Variants of a minibinder against a bacterial DUF192 protein

The target was a bacterial DUF192 domain-containing protein: MRAINKSTGRTLAGRVVAAETLLSRSRGLLERDELPMGEGLLIRPCRGVHTFFMRFPIDVVFLDRSQRVVATVGQLKPGRMTRIFPKAWSALELPAGTIALSRTSCGDEVDVG

The starting minibinder was: HPKTMFEKLDEMASVMLFVYKQANPDEEADEIVFDLFERPGYVIYRKLRKSKAKRSKKVEEVAKILSVINEEISDKDAEKYAKKIVDIVFAQ

Backbone model:
């Protein structure tokens, strides 16, 4: 599936994989060396993200149930944790720099599908 | 009978939640248990069981994670709760 910021007309990722099972949501991007530009991981449900034991930074876009952006966290370094975003329903993990390149901000409408 | 991985993850999440709530007493436990603790717990479990490091190094690594979970935690308490987490991972 793809993720497109409908508010800016910019693509967030051309190849998104969903993680919706307990195990896949827990595994996330563990043991990967990178997340290439154009790829993304959608964790659903999810209201907070950690990067423990990861080897590269990521961008994170938190979406509500209507796929509107409720928060963005750019350049989340390894060994960190976000706060909980109570309005979030899913988290879209993206290559570092994607938020800036797509001009994604709170309130934007995202189509993941 | 030995504890399952999932039982160990639940016990680890309880320790991490306790550490978190020392700095965040007003947050609802139900909202944060999975996203902040069971998911990181799985990663901690996998990494500790694959690692050949001594117990003391494993405790040190987990203590660093607890200090991210609660930035106000003392070194003494971070070590104390890290020991509990490591012992849960390797319990029978």
């Amino acid at each position: 599936m793809r993720a497109i910021n409908k508010s800016t007309g910019r693509t967030l990722a051309g190849r998104v994989v969903a993680a919706e099972t307990l195990l896949s949501r827990s595994r996330g991007l563990l043991e990967r060396d990178e997340l290439p530009m154009g790829e993304g991981l959608l964790i659903r449900p999810c209201r907070g993200v950690h990067t423990f034991f990861m080897r590269f930074p990521i961008d994170v876009v938190f979406l509500d149930r209507s796929q509107r952006v409720v928060a963005t966290v750019g350049q989340l370094k390894p060994g960190r944790m976000t706060r909980i975003f109570p309005k979030a329903w899913s988290a879209l993990e993206l290559p570092a720099g994607t938020i800036a390149l797509s001009r994604t901000s709170c309130g934007d409408e995202v189509d993941v599908g | 009978h030995p504890k399952t991985m999932f039982e160990k993850l639940d016990e680890m999440a309880s320790v991490m939640l306790f550490v978190y709530k020392q700095a965040n007493p007003d947050e609802e436990a139900d909202e944060i248990v999975f996203d902040l603790f069971e998911r990181p717990g799985y990663v901690i479990y996998r990494k500790l069981r694959k690692s050949k490091a001594k117990r003391s190094k494993k405790v040190e690594e987990v203590a660093k994670i607890l200090s991210v979970i609660n930035e106000e935690i003392s070194d003494k308490d971070a070590e104390k709760y890290a020991k509990k987490i490591v012992d849960i991972v390797f319990a029978q």

All structures and binding outcomes here were computed, and none was checked by experiment.

The first variant, K47D, replaced a lysine in the binder's second helix that lay against the target's Phe53. It was predicted to bind far worse than the start, which remained the working design. No reliable binding arrangement emerged. Lysine's long hydrocarbon stem can cover an aromatic ring, and the short, charged aspartate probably could not.

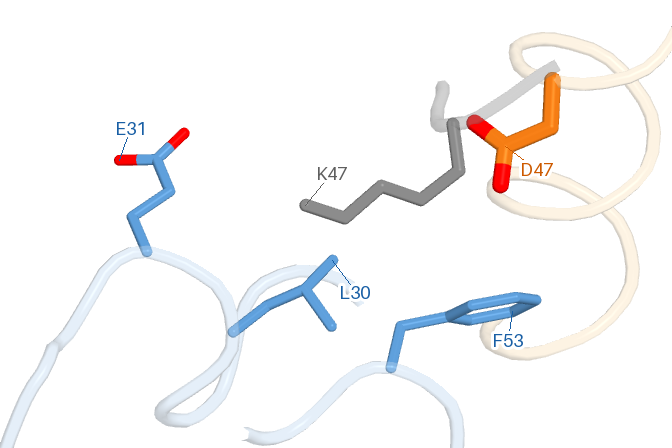
K47D near target Leu30, Glu31 and Phe53, with the old side chain gray, the new one orange and target residues blue. Only one of the repeated predictions is pictured each time, with dashes for its possible hydrogen bonds; the discussion ignores those that don't recur across predictions.

I44T and I69T came together, changing a second-helix isoleucine that grazed target Phe53 and a third-helix isoleucine that rested on target Met81. The pair was predicted to destabilize the complex greatly, and the binder could not be placed with confidence. Smaller, more polar threonines may have weakened hydrophobic packing at either site.

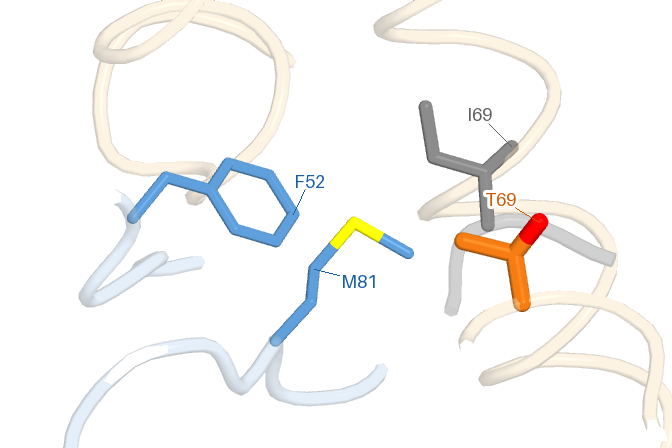
I69T near target Phe52 and Met81, with the variant overlaid on the earlier design's pose.

D75S altered a fourth-helix aspartate with no lasting contact with the target. Predicted binding was essentially unchanged, and the change was not kept. The serine also stayed clear of the target, suggesting that this position mattered little to recognition.

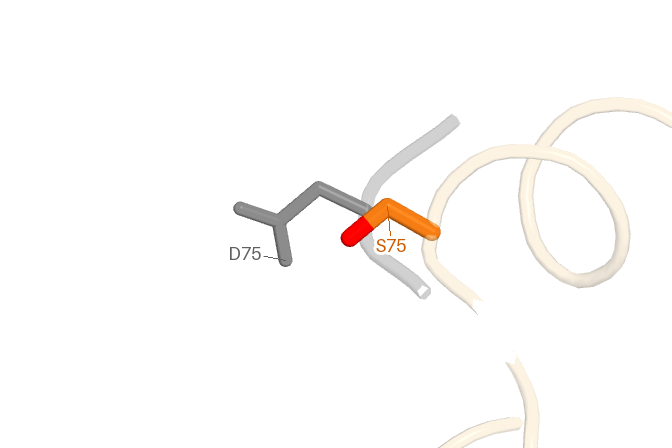
D75S, with no target residue close enough to be drawn.

I44V and V68A shortened two binder residues: Ile44, at the edge of target Phe53, and Val68, which met target Phe52 and Arg80 from the third helix. The variant was predicted to bind about as well as the working design, which stood. Val44 still brushed Phe53, while Ala68 kept only Phe52. Modest nonpolar trimming seemed tolerable, even though binder Arg46 lost its salt bridge to target Glu31.

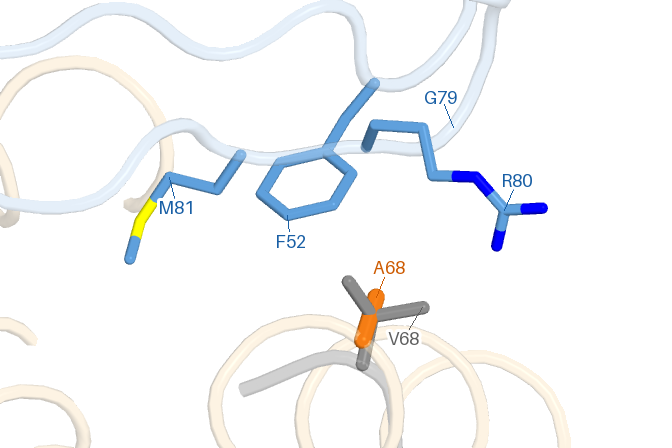
V68A beside target Phe52, Arg80 and Met81.

P40D and I69N replaced the second-helix proline lying against target His50 and Phe52, and the isoleucine on target Met81. A large loss of binding was predicted, with no dependable placement of the binder. Short polar groups may have been costly to bury here, although neither change could be blamed alone.

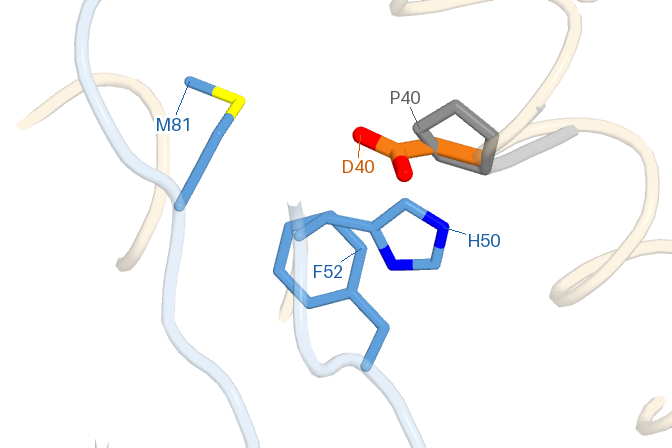
P40D near target His50, Phe52 and Met81, with the variant overlaid on the earlier design's pose.

I65Y put tyrosine in place of a third-helix isoleucine nestled against target Phe52 and Phe53. This was predicted to destabilize the complex severely. No convincing bound structure was obtained, perhaps because the rigid ring was too large for the space beside the two phenylalanines.

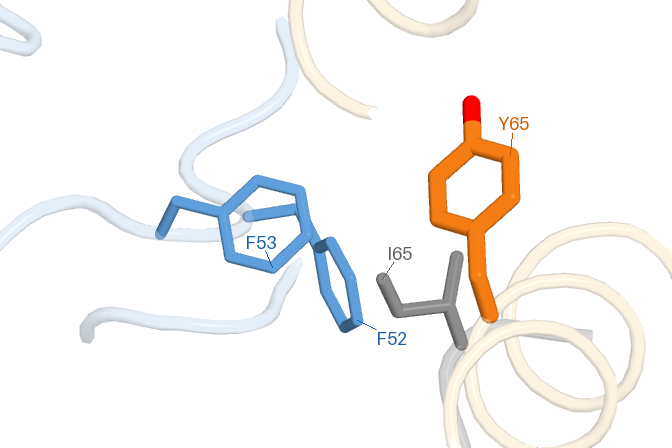
I65Y beside target Phe52 and Phe53.

V43A trimmed a second-helix valine that touched target Leu30, His50 and Phe53. The variant was predicted to bind better and became the working design. Ala43 retained Leu30 and Phe53, while binder Ile44 now settled against Phe53 and binder Val33 reached target Ile84. The smaller side chain probably let the helix sit closer.

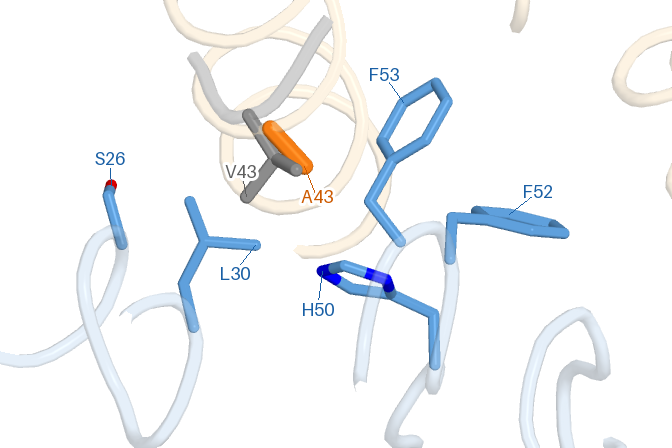
V43A among target Leu30, His50, Phe52 and Phe53.

I65Q exchanged the isoleucine on target Phe52 and Phe53 for glutamine. Predicted binding was worse. Gln65 still touched both rings, and binder Ile69 shifted from target Met81 to Phe52. A polar amide was presumably a poorer partner for this aromatic surface than a hydrocarbon.

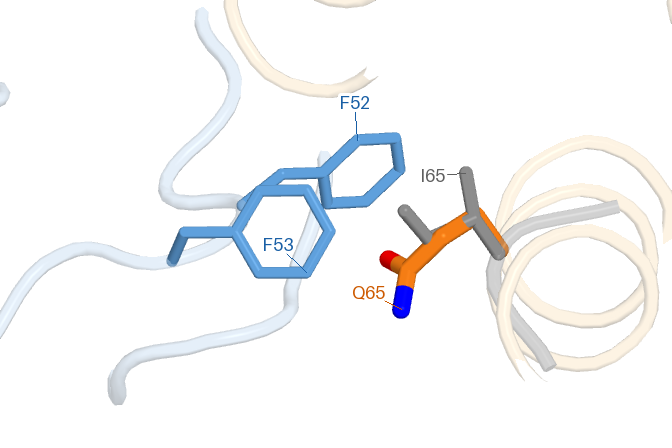
I65Q beside target Phe52 and Phe53.

I44W enlarged the isoleucine that now rested on target Phe53. The complex was predicted to be much less stable, and the binder's position became uncertain. The bulky indole may have prevented the second helix from approaching the target.

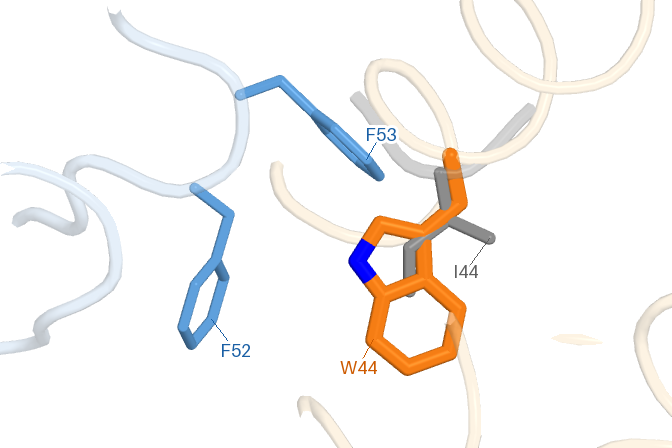
I44W near target Phe52 and Phe53.

V33I and F37P changed second-helix residues that contacted target Ile84 and Met81, respectively. Together they were predicted to destabilize the complex. Ile33 kept its partner, but Pro37 lay against target Arg25, Ile43 and Cys46 and formed a backbone hydrogen bond with target Ser26. Proline may have distorted the helix, although its effect was not isolated.

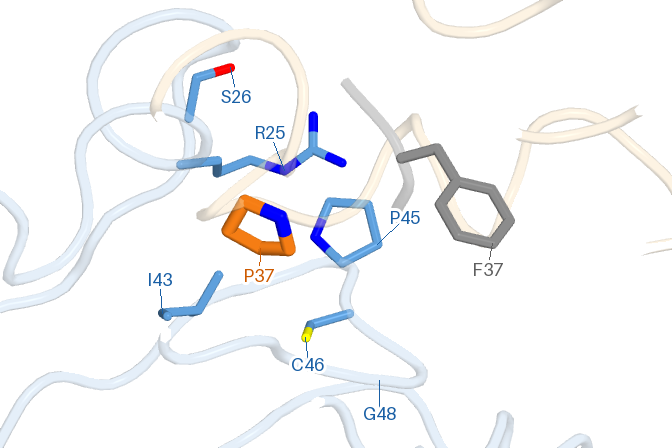
F37P near target Arg25, Ser26, Ile43 and Cys46, with the old binder overlaid on the new pose.

F37W swapped the same phenylalanine, on target Met81, for a larger aromatic residue. It made little difference to predicted binding and was not retained. Trp37 also leaned on Met81, so the extra ring area apparently fitted without adding anything useful.

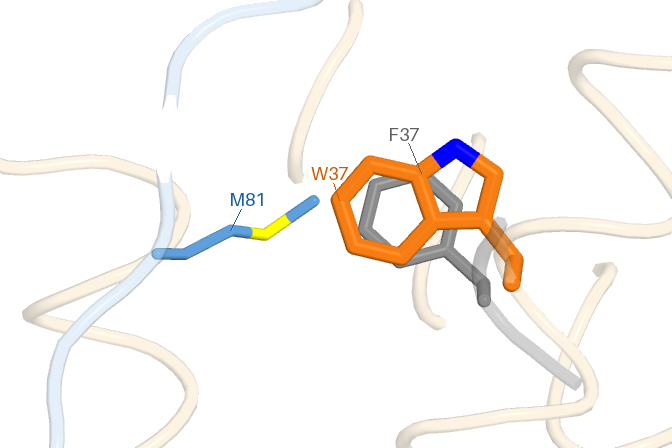
F37W beside target Met81.

Y42R replaced a second-helix tyrosine spread across target Leu23, Ser26, Arg27 and Leu30. Predicted stability stayed about level, and the working design kept its tyrosine. Arg42 only skimmed Leu23 and Ser26. A new salt bridge from binder Glu71 to target Arg80 may have helped offset the reduced packing and the lost bridge from binder Arg46 to target Glu31.

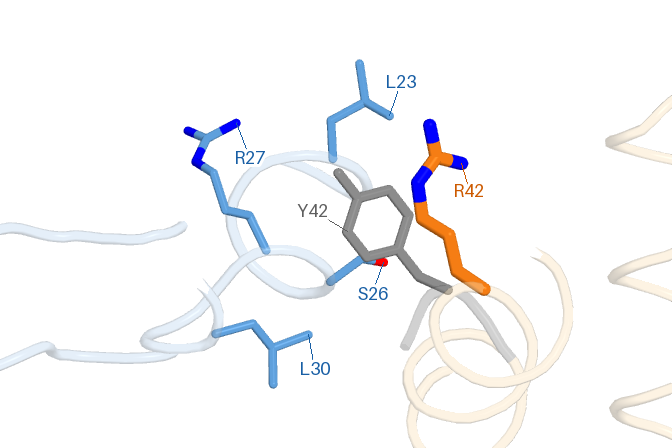
Y42R near target Leu23, Ser26, Arg27 and Leu30.

M5R and R39K were made together. Met5, in the first helix, lightly touched target Leu23. Arg39, in the second, lay along target Arg25 and Ser26, hydrogen-bonded to the backbone of Arg25, and used its own backbone to bond with target His50. The variant was predicted to bind worse. Arg5 made no persistent contact, while Lys39 kept the packing and the His50 bond but lost the bond to Arg25. Lysine's more limited hydrogen bonding offered a plausible reason, though M5R could have contributed.

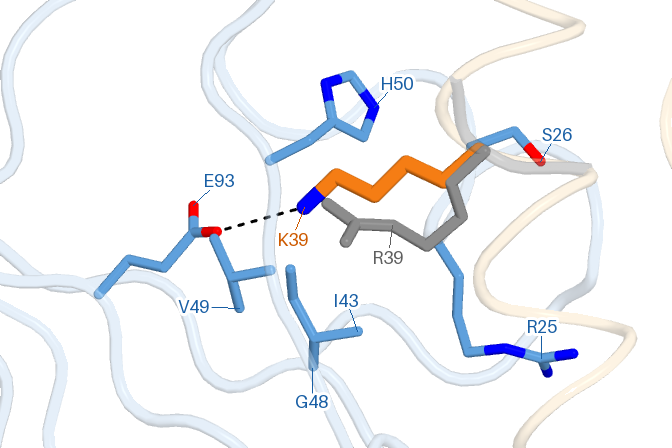
R39K among target Arg25, Ser26, Gly48 and His50.

V68I lengthened the valine that met target Phe52 and Arg80. The prediction was for much the same binding, and the change was set aside. Ile68 kept only Phe52, as alanine had, suggesting that this site was fairly indifferent to size.

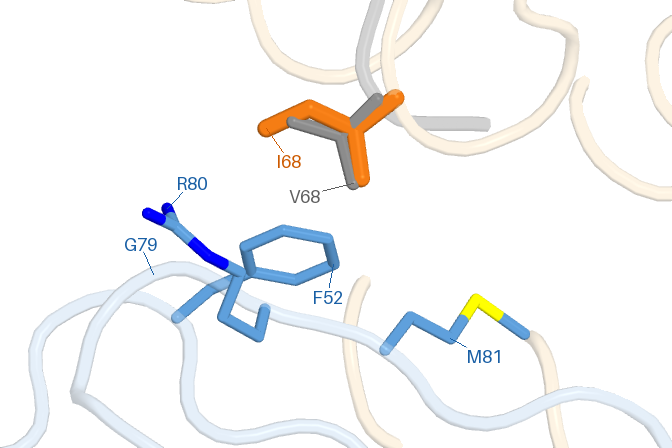
V68I beside target Phe52, Arg80 and Met81.

E38Q and I65V neutralized a second-helix glutamate in glancing contact with target Leu22 and Ser26, and shortened the isoleucine on target Phe52 and Phe53. The pair was predicted to stabilize the complex greatly, and both changes entered the working design. Gln38 rested on Leu22 and Val65 kept both rings, while binder Tyr20, Leu36 and Ile69 gained target Met81, Val49 and Phe52, respectively. Removing a charge beside leucine, easing the fit against the rings, or both may have been responsible.

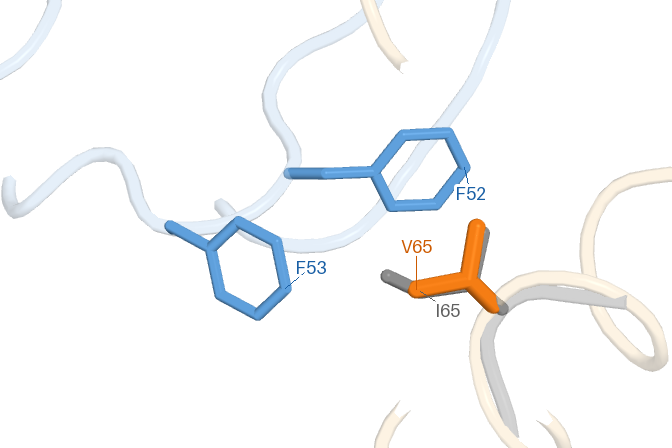
I65V beside target Phe52 and Phe53.

Y20I replaced the first-helix tyrosine that reached target Met81 and Ile84. Much worse binding was predicted. Ile20 had no sustained contact with the target, and binder Ile69 also lost Met81. The branched side chain was probably too short to span the gap.

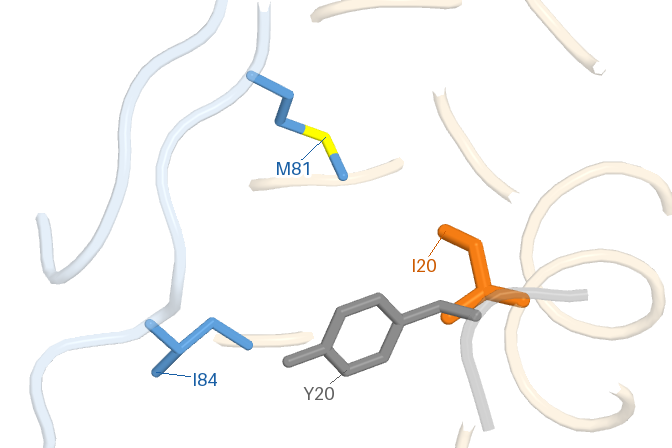
Y20I near target Met81 and Ile84.

Y20L put leucine in place of the same tyrosine on target Met81 and Ile84. This too was predicted to destabilize the complex greatly. Leu20 failed to engage the target, and a new salt bridge from binder Arg39 to target Glu93 did not compensate. Both results suggested that hydrophobicity could not substitute for tyrosine's reach and shape.

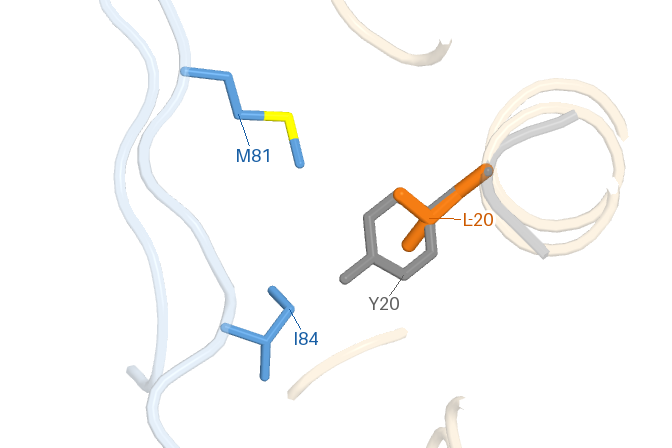
Y20L near target Met81 and Ile84.

P40E introduced glutamate where proline lay against target His50 and Phe52. The variant was predicted to bind better and became the working design. Glu40 kept both partners, and His50 gained packing from binder Leu36 and a hydrogen bond with the backbone of binder Arg39. Removing proline may have relaxed the helix, with glutamate's methylene groups preserving the packing. The earlier aspartate was shorter and came with I69N in a different background, so the two results need not conflict.

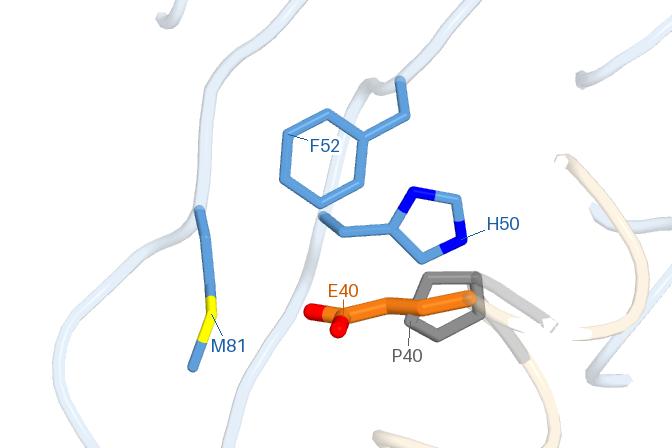
P40E beside target His50, Phe52 and Met81.

The best design overall carried E38Q, P40E, V43A and I65V. It had a confidently modelled interface and was predicted to bind far better than the start: HPKTMFEKLDEMASVMLFVYKQANPDEEADEIVFDLFQREGYAIYRKLRKSKAKRSKKVEEVAKVLSVINEEISDKDAEKYAKKIVDIVFAQ

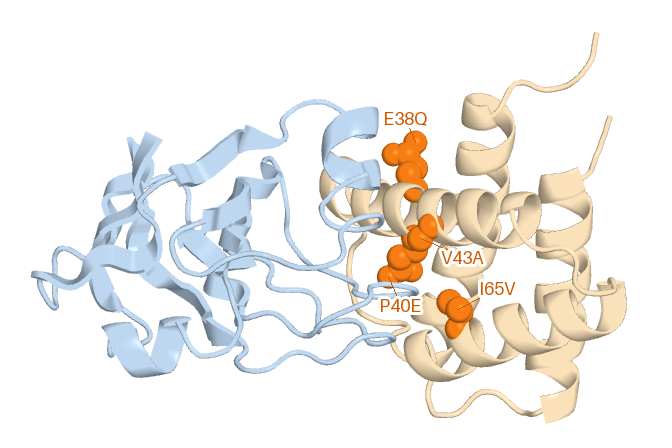
The final complex, with the target pale blue, the binder pale orange and the side chains changed by E38Q, P40E, V43A and I65V as orange spheres.

The predictions favored a binder that covered the target's Phe52 and Phe53 with compact nonpolar side chains: alanine at binder position 43, isoleucine at 44 and 69, and valine at 65, the last tested only alongside a neutral Gln38 on target Leu22. The longer stems of binder Glu40 and Lys47 completed this cover. Tyrosine was preferred at 20 to reach target Met81 and Ile84, an aromatic residue suited 37, and arginine appeared preferable at 39 for bonding to the target's backbone. Binder positions 42, 68 and 75 tolerated the changes tried.

The predictions disfavored large rings at 44 and 65, glutamine at 65, aspartate at 47 and shorter aliphatic residues at 20. On the less direct evidence of paired changes, they also argued against proline at 37 and small polar residues at 69.